# Single replacements in a minibinder against phosphoglycerate mutase

A loop glutamate, contacted by two helices of the starting minibinder, marked this largely acidic site on phosphoglycerate mutase from Cerasicoccus.

Target sequence: MPLTDGGRTEAEHVRQRLADRTVGSGSCPMPEHVFSSPLKRAHETCEIATGSERITLLDDLMEWDYGDYEGLTTKEIQASRPDWNIFNDGSPGGESIVDVEARADRVITRLRALSAPEAFVFSHGHFLRVVMARWLGQPVHSGSFFVLSTAAVVVLGYEHNLNEPCIRF

Starting binder, 69 residues: MPEYERRFARMSLRELYDAEEELRDAVRAAYAGRSPEYELLLRQYNAVRRARLAALEAMGGSIDVSNLR

Computed backbone of the complex, before any changes:
Amino acid sequence: MPLTDGGRTEAEHVRQRLADRTVGSGSCPMPEHVFSSPLKRAHETCEIATGSERITLLDDLMEWDYGDYEGLTTKEIQASRPDWNIFNDGSPGGESIVDVEARADRVITRLRALSAPEAFVFSHGHFLRVVMARWLGQPVHSGSFFVLSTAAVVVLGYEHNLNEPCIRF
Amino acid sequence: MPEYERRFARMSLRELYDAEEELRDAVRAAYAGRSPEYELLLRQYNAVRRARLAALEAMGGSIDVSNLR
Repeated sequence: MPLTDGGRTEAEHVRQRLADRTVGSGSCPMPEHVFSSPLKRAHETCEIATGSERITLLDDLMEWDYGDYEGLTTKEIQASRPDWNIFNDGSPGGESIVDVEARADRVITRLRALSAPEAFVFSHGHFLRVVMARWLGQPVHSGSFFVLSTAAVVVLGYEHNLNEPCIRF
Repeated sequence: MPEYERRFARMSLRELYDAEEELRDAVRAAYAGRSPEYELLLRQYNAVRRARLAALEAMGGSIDVSNLR
């Protein structure tokens, strides 16, 4: 399904944030590598935000699969499972913690192998929170500590050297 | 074997991504509206996801799908 008018407005906000991307140091040329989830809403957001015609679609960037819980809110799930949290428990019929860890780690390995100074990655809220946790060497559970809005932009990087991964604001 | 499973098995990977996204939205709308179709839509959503994974496996597990149309 194509983006709604609200979704196009959010994609334009992302474009502006990326145009203003001096949140780290360095120049702002369009990066050589732009990656996106193959789902239309992420891919179209990526197209609007970057203007790039060289977008690499990766299945590993798909949203966390909620399986049997798809459509339910956390509160509705917790009505029968009070301690449930997707970052701790995964979802029945969907992706386990191990499943999502593995594909987040594959994405991170690909990103760290790039020789370019920067890359853009377009994906989905819950999965990106896992990528943030795993970028820092933390368990998937730590993704529960990050909250991302629908148009969020997050910068993953290093503080002083490759042994000091960090998230920049 | 349900007809939607045979239909998904014949789809290209691009068609499977599109169908999966449409079914996810349909499942969410059906739950929010307490539709009697929710359980059937959920089964279809799970089936299309399995079909996507099977299609990726048949392609040798490729993770770069940029050449889809």

All structures and effects on binding were computed, not measured. Each candidate carried one replacement in the template, the best design so far, and only predicted improvements were carried forward.

## Y31→R

Binder Y31, in helix 2, lay against target G71, L72 and E76. The arginine candidate looked like an improvement in the predictions and became the template. R31 kept the contacts with G71 and L72 and formed a salt bridge with E76, so charge pairing probably explained the gain.

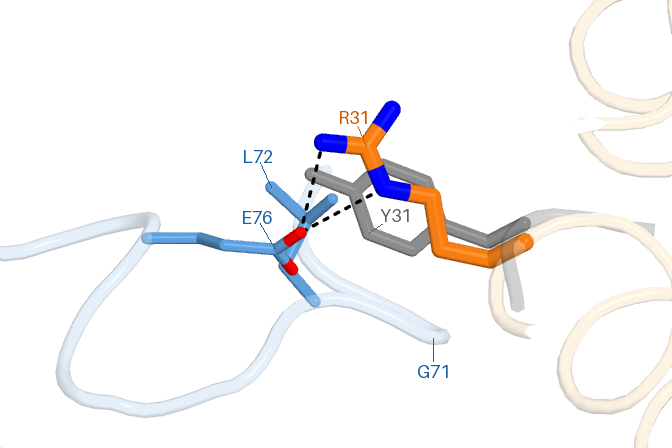
Y31→R beside target G71, L72 and E76, with the old side chain gray, the new one orange and target residues blue. The close-ups each come from a single predicted structure, whose polar contacts are dashed; the description keeps to bonds found in a majority of the models.

## R49→H

Binder R49, in helix 3, formed a salt bridge with target D65. Placed in the template, histidine shifted predicted binding sharply for the worse. H49 hydrogen-bonded to D65, but this shorter, mostly neutral side chain apparently could not replace the charge pair, despite new contacts elsewhere.

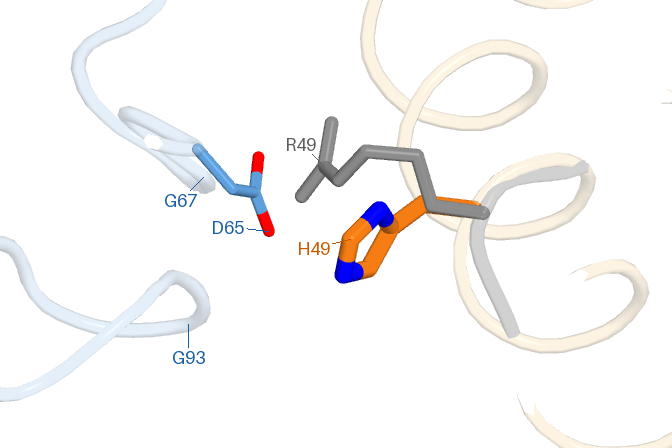
R49→H near target D65, G67 and G93.

## R31→I

Binder R31 rested on target G71 and L72 and paired with E76. The consequence of isoleucine was greatly weakened predicted binding. The binder could not be placed reliably, so no contacts were available to explain the loss.

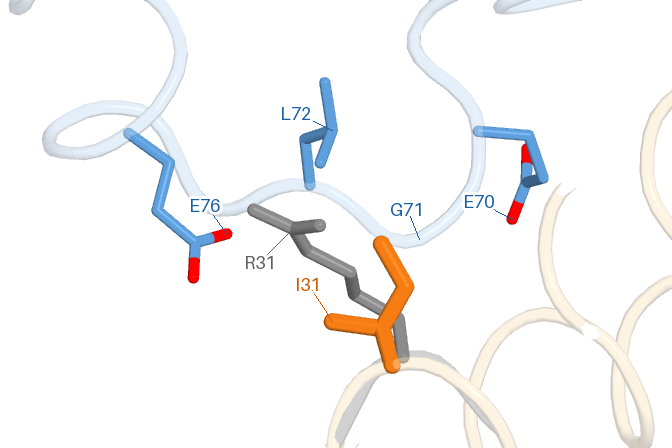
R31→I with target E70, G71, L72 and E76.

## I63→T

Binder I63, in the C-terminal loop, only grazed target L57 through D60 and R110. With threonine, the binder was predicted to bind more tightly, and this candidate became the template. T63 made a backbone-to-backbone hydrogen bond with target D59 and touched D60, while binder D64 met target L58. A smaller, polar residue may have settled more easily against this acidic stretch.

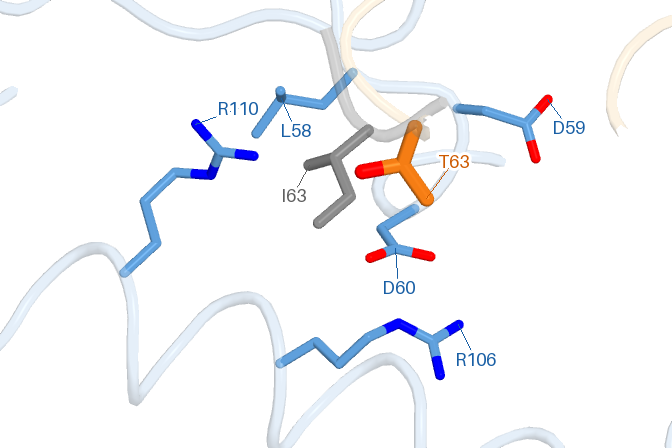
I63→T near target L58, D59, D60, R106 and R110.

## R14→I

Binder R14, in helix 2, hydrogen-bonded to the backbone of target P38. Set against the template, the isoleucine candidate was inferior in modelled binding. I14 held no lasting contact, a loss that new contacts from binder R69 to target P38 and L57 seemingly did not offset.

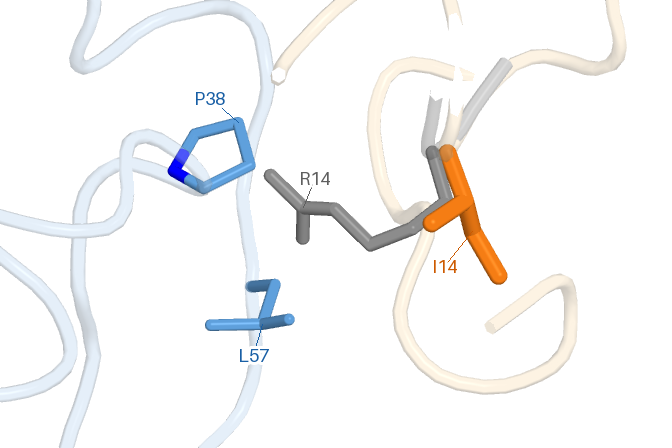
R14→I beside target P38 and L57.

## V27→K

Binder V27, in helix 2, sat against target E70, the loop glutamate. As a result of the change to lysine, predicted affinity fell steeply. The binder adopted a different pose, in which K27 paired with target D99. A long, charged side chain may not have fitted where valine had packed.

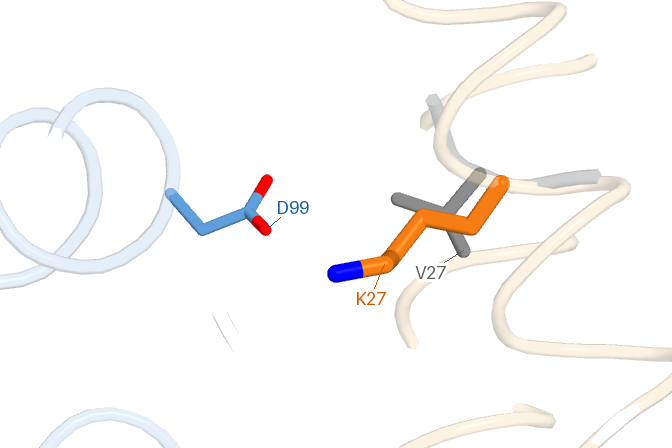
V27→K with target D99, the template superimposed on the candidate's pose.

## R34→E

Binder R34, in a loop, formed a salt bridge with target E76. Reversing the charge looked neutral in the predictions. E34 had no persistent partner, suggesting that this bridge was dispensable, perhaps because binder R31 also engaged E76.

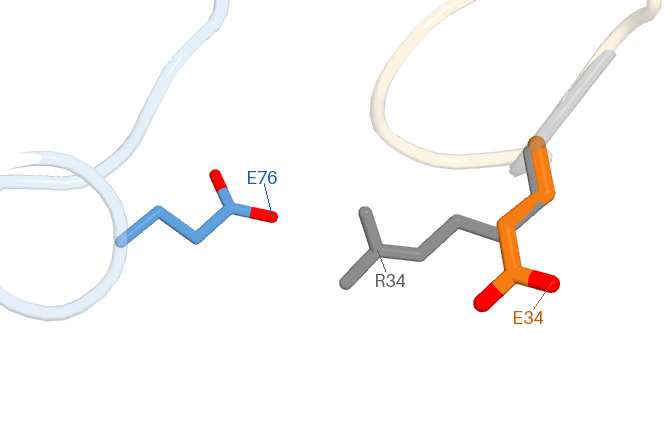
R34→E beside target E76.

## R31→Y

Binder R31, which touched target G71 and L72 and paired with E76, was returned to tyrosine. In the template, which now carried T63, this shifted predicted binding unfavorably. Y31 touched the same residues without the salt bridge, again pointing to the value of the charge, although binder D64 also lost contact with target L58.

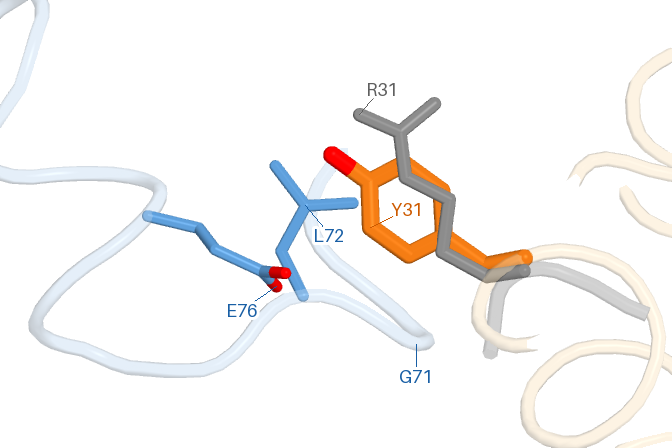
R31→Y with target G71, L72 and E76.

## R14→F

Phenylalanine replaced binder R14, a hydrogen-bond donor to the backbone of target P38. The computed consequence was preserved binding. F14 lay against target P38 and L57, and binder R69 hydrogen-bonded to target H43. Nonpolar packing by the ring, which isoleucine had not achieved, plausibly made up for the lost bond.

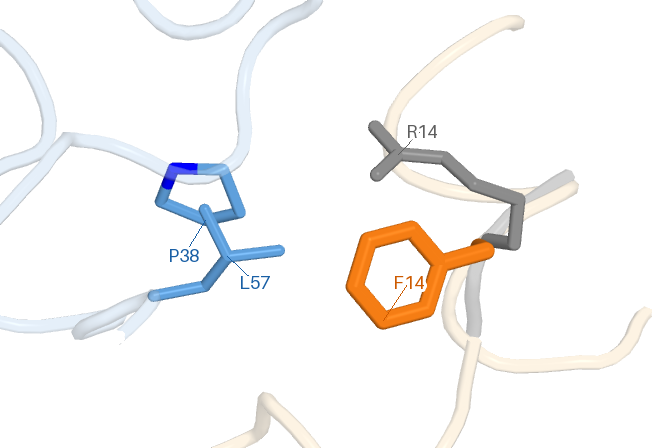
R14→F beside target P38 and L57.

## V65→L

Binder V65, in the C-terminal loop, nestled against target P38 and L57 and shared a backbone hydrogen bond with L57. After the change to leucine, the binder was expected to bind more loosely. L65 kept these contacts and reached target D59, but binder S66 lost its hydrogen bond to the L57 backbone. The extra bulk may have displaced the loop.

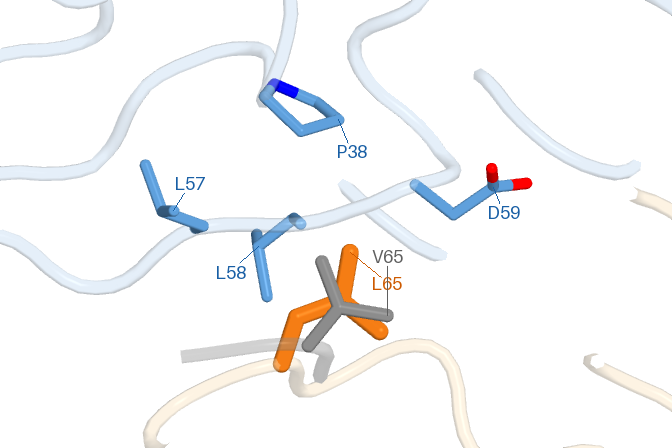
V65→L near target P38, L57, L58 and D59.

## R28→K

Binder R28, in helix 2, formed a salt bridge with target E70. Compared with the template, the lysine candidate was essentially indistinguishable in predicted binding. K28 only brushed target E70 and G71, so the bridge appeared to contribute little.

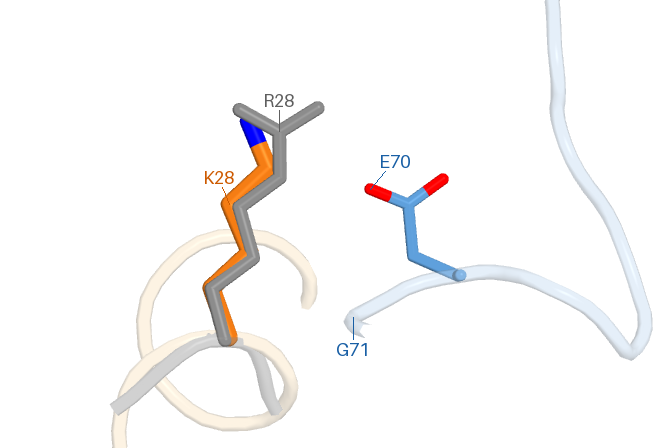
R28→K beside target E70 and G71.

## R52→V

Binder R52, in helix 3, paired with target D59 and leaned on M62. With valine, computed affinity decreased. V52 scarcely reached D59, and the loss of both the salt bridge and the M62 contact was the likely cause.

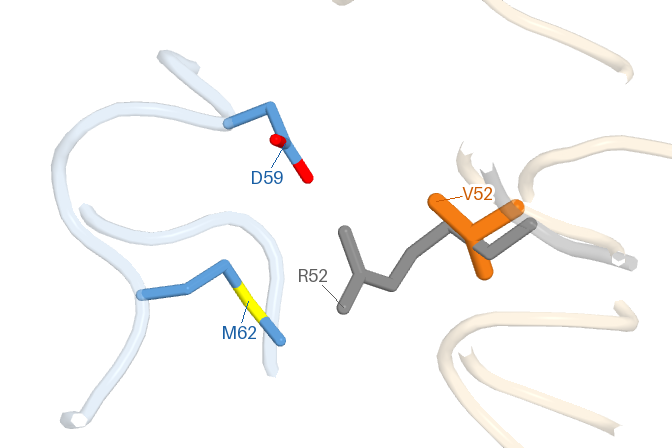
R52→V with target D59 and M62.

## T63→N

Binder T63 shared a backbone hydrogen bond with target D59 and touched D60. The asparagine candidate looked about level with the template in the predictions. N63 kept the backbone bond and added hydrogen bonding to D59 and D60. Packing was lost between binder Y17 and target D59 and between binder D64 and target L58, possibly cancelling any gain.

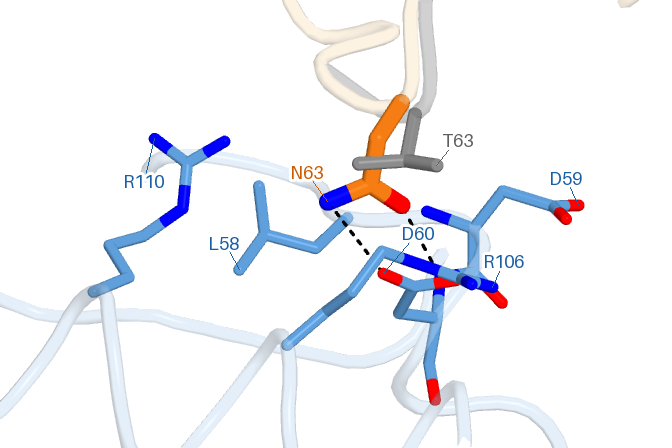
T63→N near target L58, D59, D60, R106 and R110.

## N46→L

Binder N46, in helix 3, made only marginal contact with target G67 and D68. Introducing leucine left modelled binding about where it was. L46 settled against G67 while binder L42 lost contact with D68, in what may have been an even exchange.

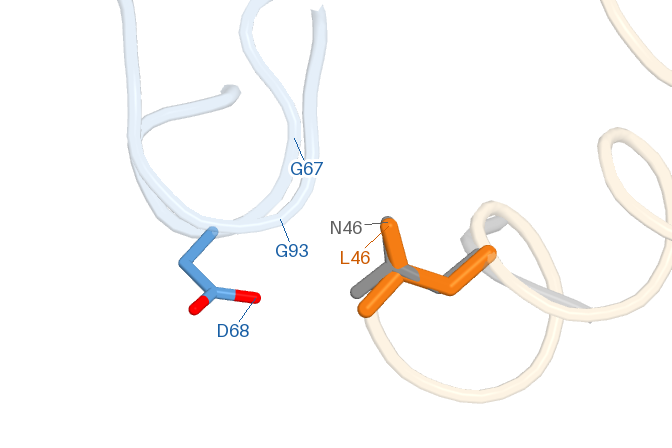
N46→L near target G67, D68 and G93.

## Y45→K

Binder Y45, in helix 3, rested on target E70. The predicted consequence of lysine was stronger binding, and this candidate became the template. K45 still lay against E70, formed salt bridges with target D65 and E70, and hydrogen-bonded to the G67 backbone. A flexible cation probably suited this acidic loop better than an aromatic ring.

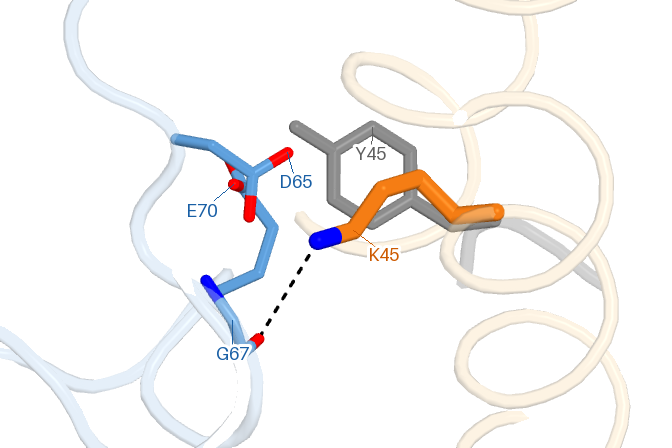
Y45→K with target D65, G67 and E70.

## R28→K alongside K45

In the new template, binder R28 paired with target E70 and touched G71, but lay near the positive charge of target R41. After the change to lysine, the binder was predicted to bind much as before. K28 again made only glancing contact, while binder D18 gained a salt bridge with target K40. Reduced repulsion and this new pair may have balanced the loss.

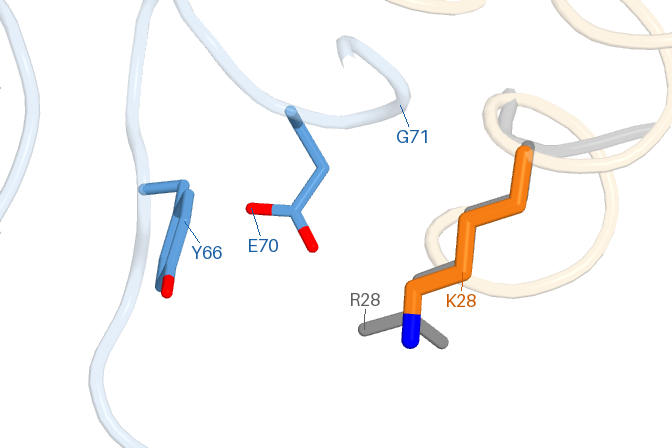
R28→K near target Y66, E70 and G71.

## Y17→F

Binder Y17, in helix 2, packed among target P38, D59 and M62 and hydrogen-bonded to D59. Against the template, the phenylalanine candidate showed poorer predicted binding. F17 retained the packing and also touched target L39, which implicated the missing hydroxyl and its bond to D59.

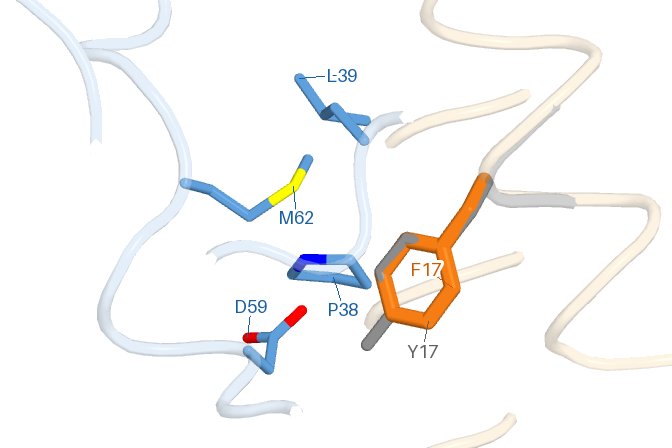
Y17→F with target P38, L39, D59 and M62.

## R52→K

Lysine replaced binder R52, which bridged to target D59 and lay against M62. As a result, predicted affinity dropped. K52 kept the salt bridge but not the M62 contact, and binder T63 lost a hydrogen bond to target D60. Together with the valine result, this suggested that arginine's reach and shape mattered beyond its charge.

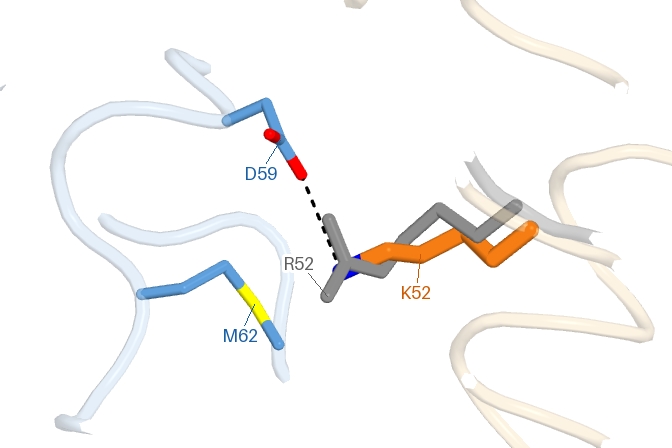
R52→K beside target D59 and M62.

## Y31→R + Y45→K + I63→T

The best design combined the three retained replacements. Its interface was modelled with confidence, and its predicted binding was far better than that of the starting binder.

Final sequence: MPEYERRFARMSLRELYDAEEELRDAVRAARAGRSPEYELLLRQKNAVRRARLAALEAMGGSTDVSNLR

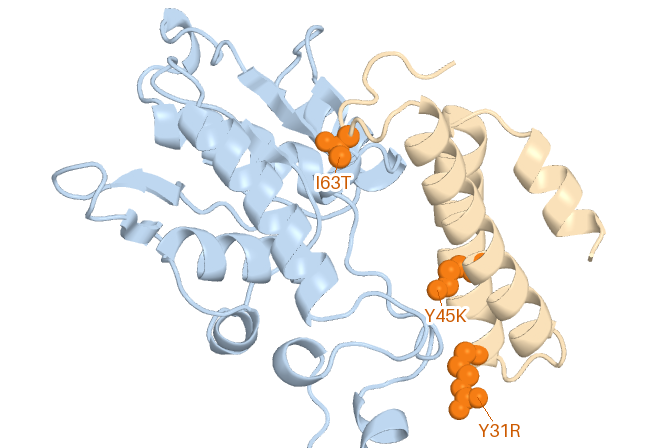
The final complex, with the target pale blue, the binder pale orange and the side chains of Y31→R + Y45→K + I63→T as orange spheres.

Overall, the predictions favored long, positive binder side chains matched to particular target carboxylates: R31 to E76, K45 to D65 and E70, R49 to D65, and R52 to D59 with packing against M62. They also favored tyrosine at binder position 17, offering both a ring and a hydroxyl. Where the binder's C-terminal loop followed the backbone of target L57 to D59, they preferred a small polar residue at 63 and valine at 65.

Binder positions 28, 34 and 46 tolerated the replacements tried, and position 14 accepted arginine or phenylalanine but fared worse with isoleucine. The predictions argued against removing the charge at 31 or 49, shortening R52, dropping the hydroxyl at 17 or enlarging V65. Even beside a target glutamate, positive charge was not always favored: at binder position 27, compact valine did far better than lysine.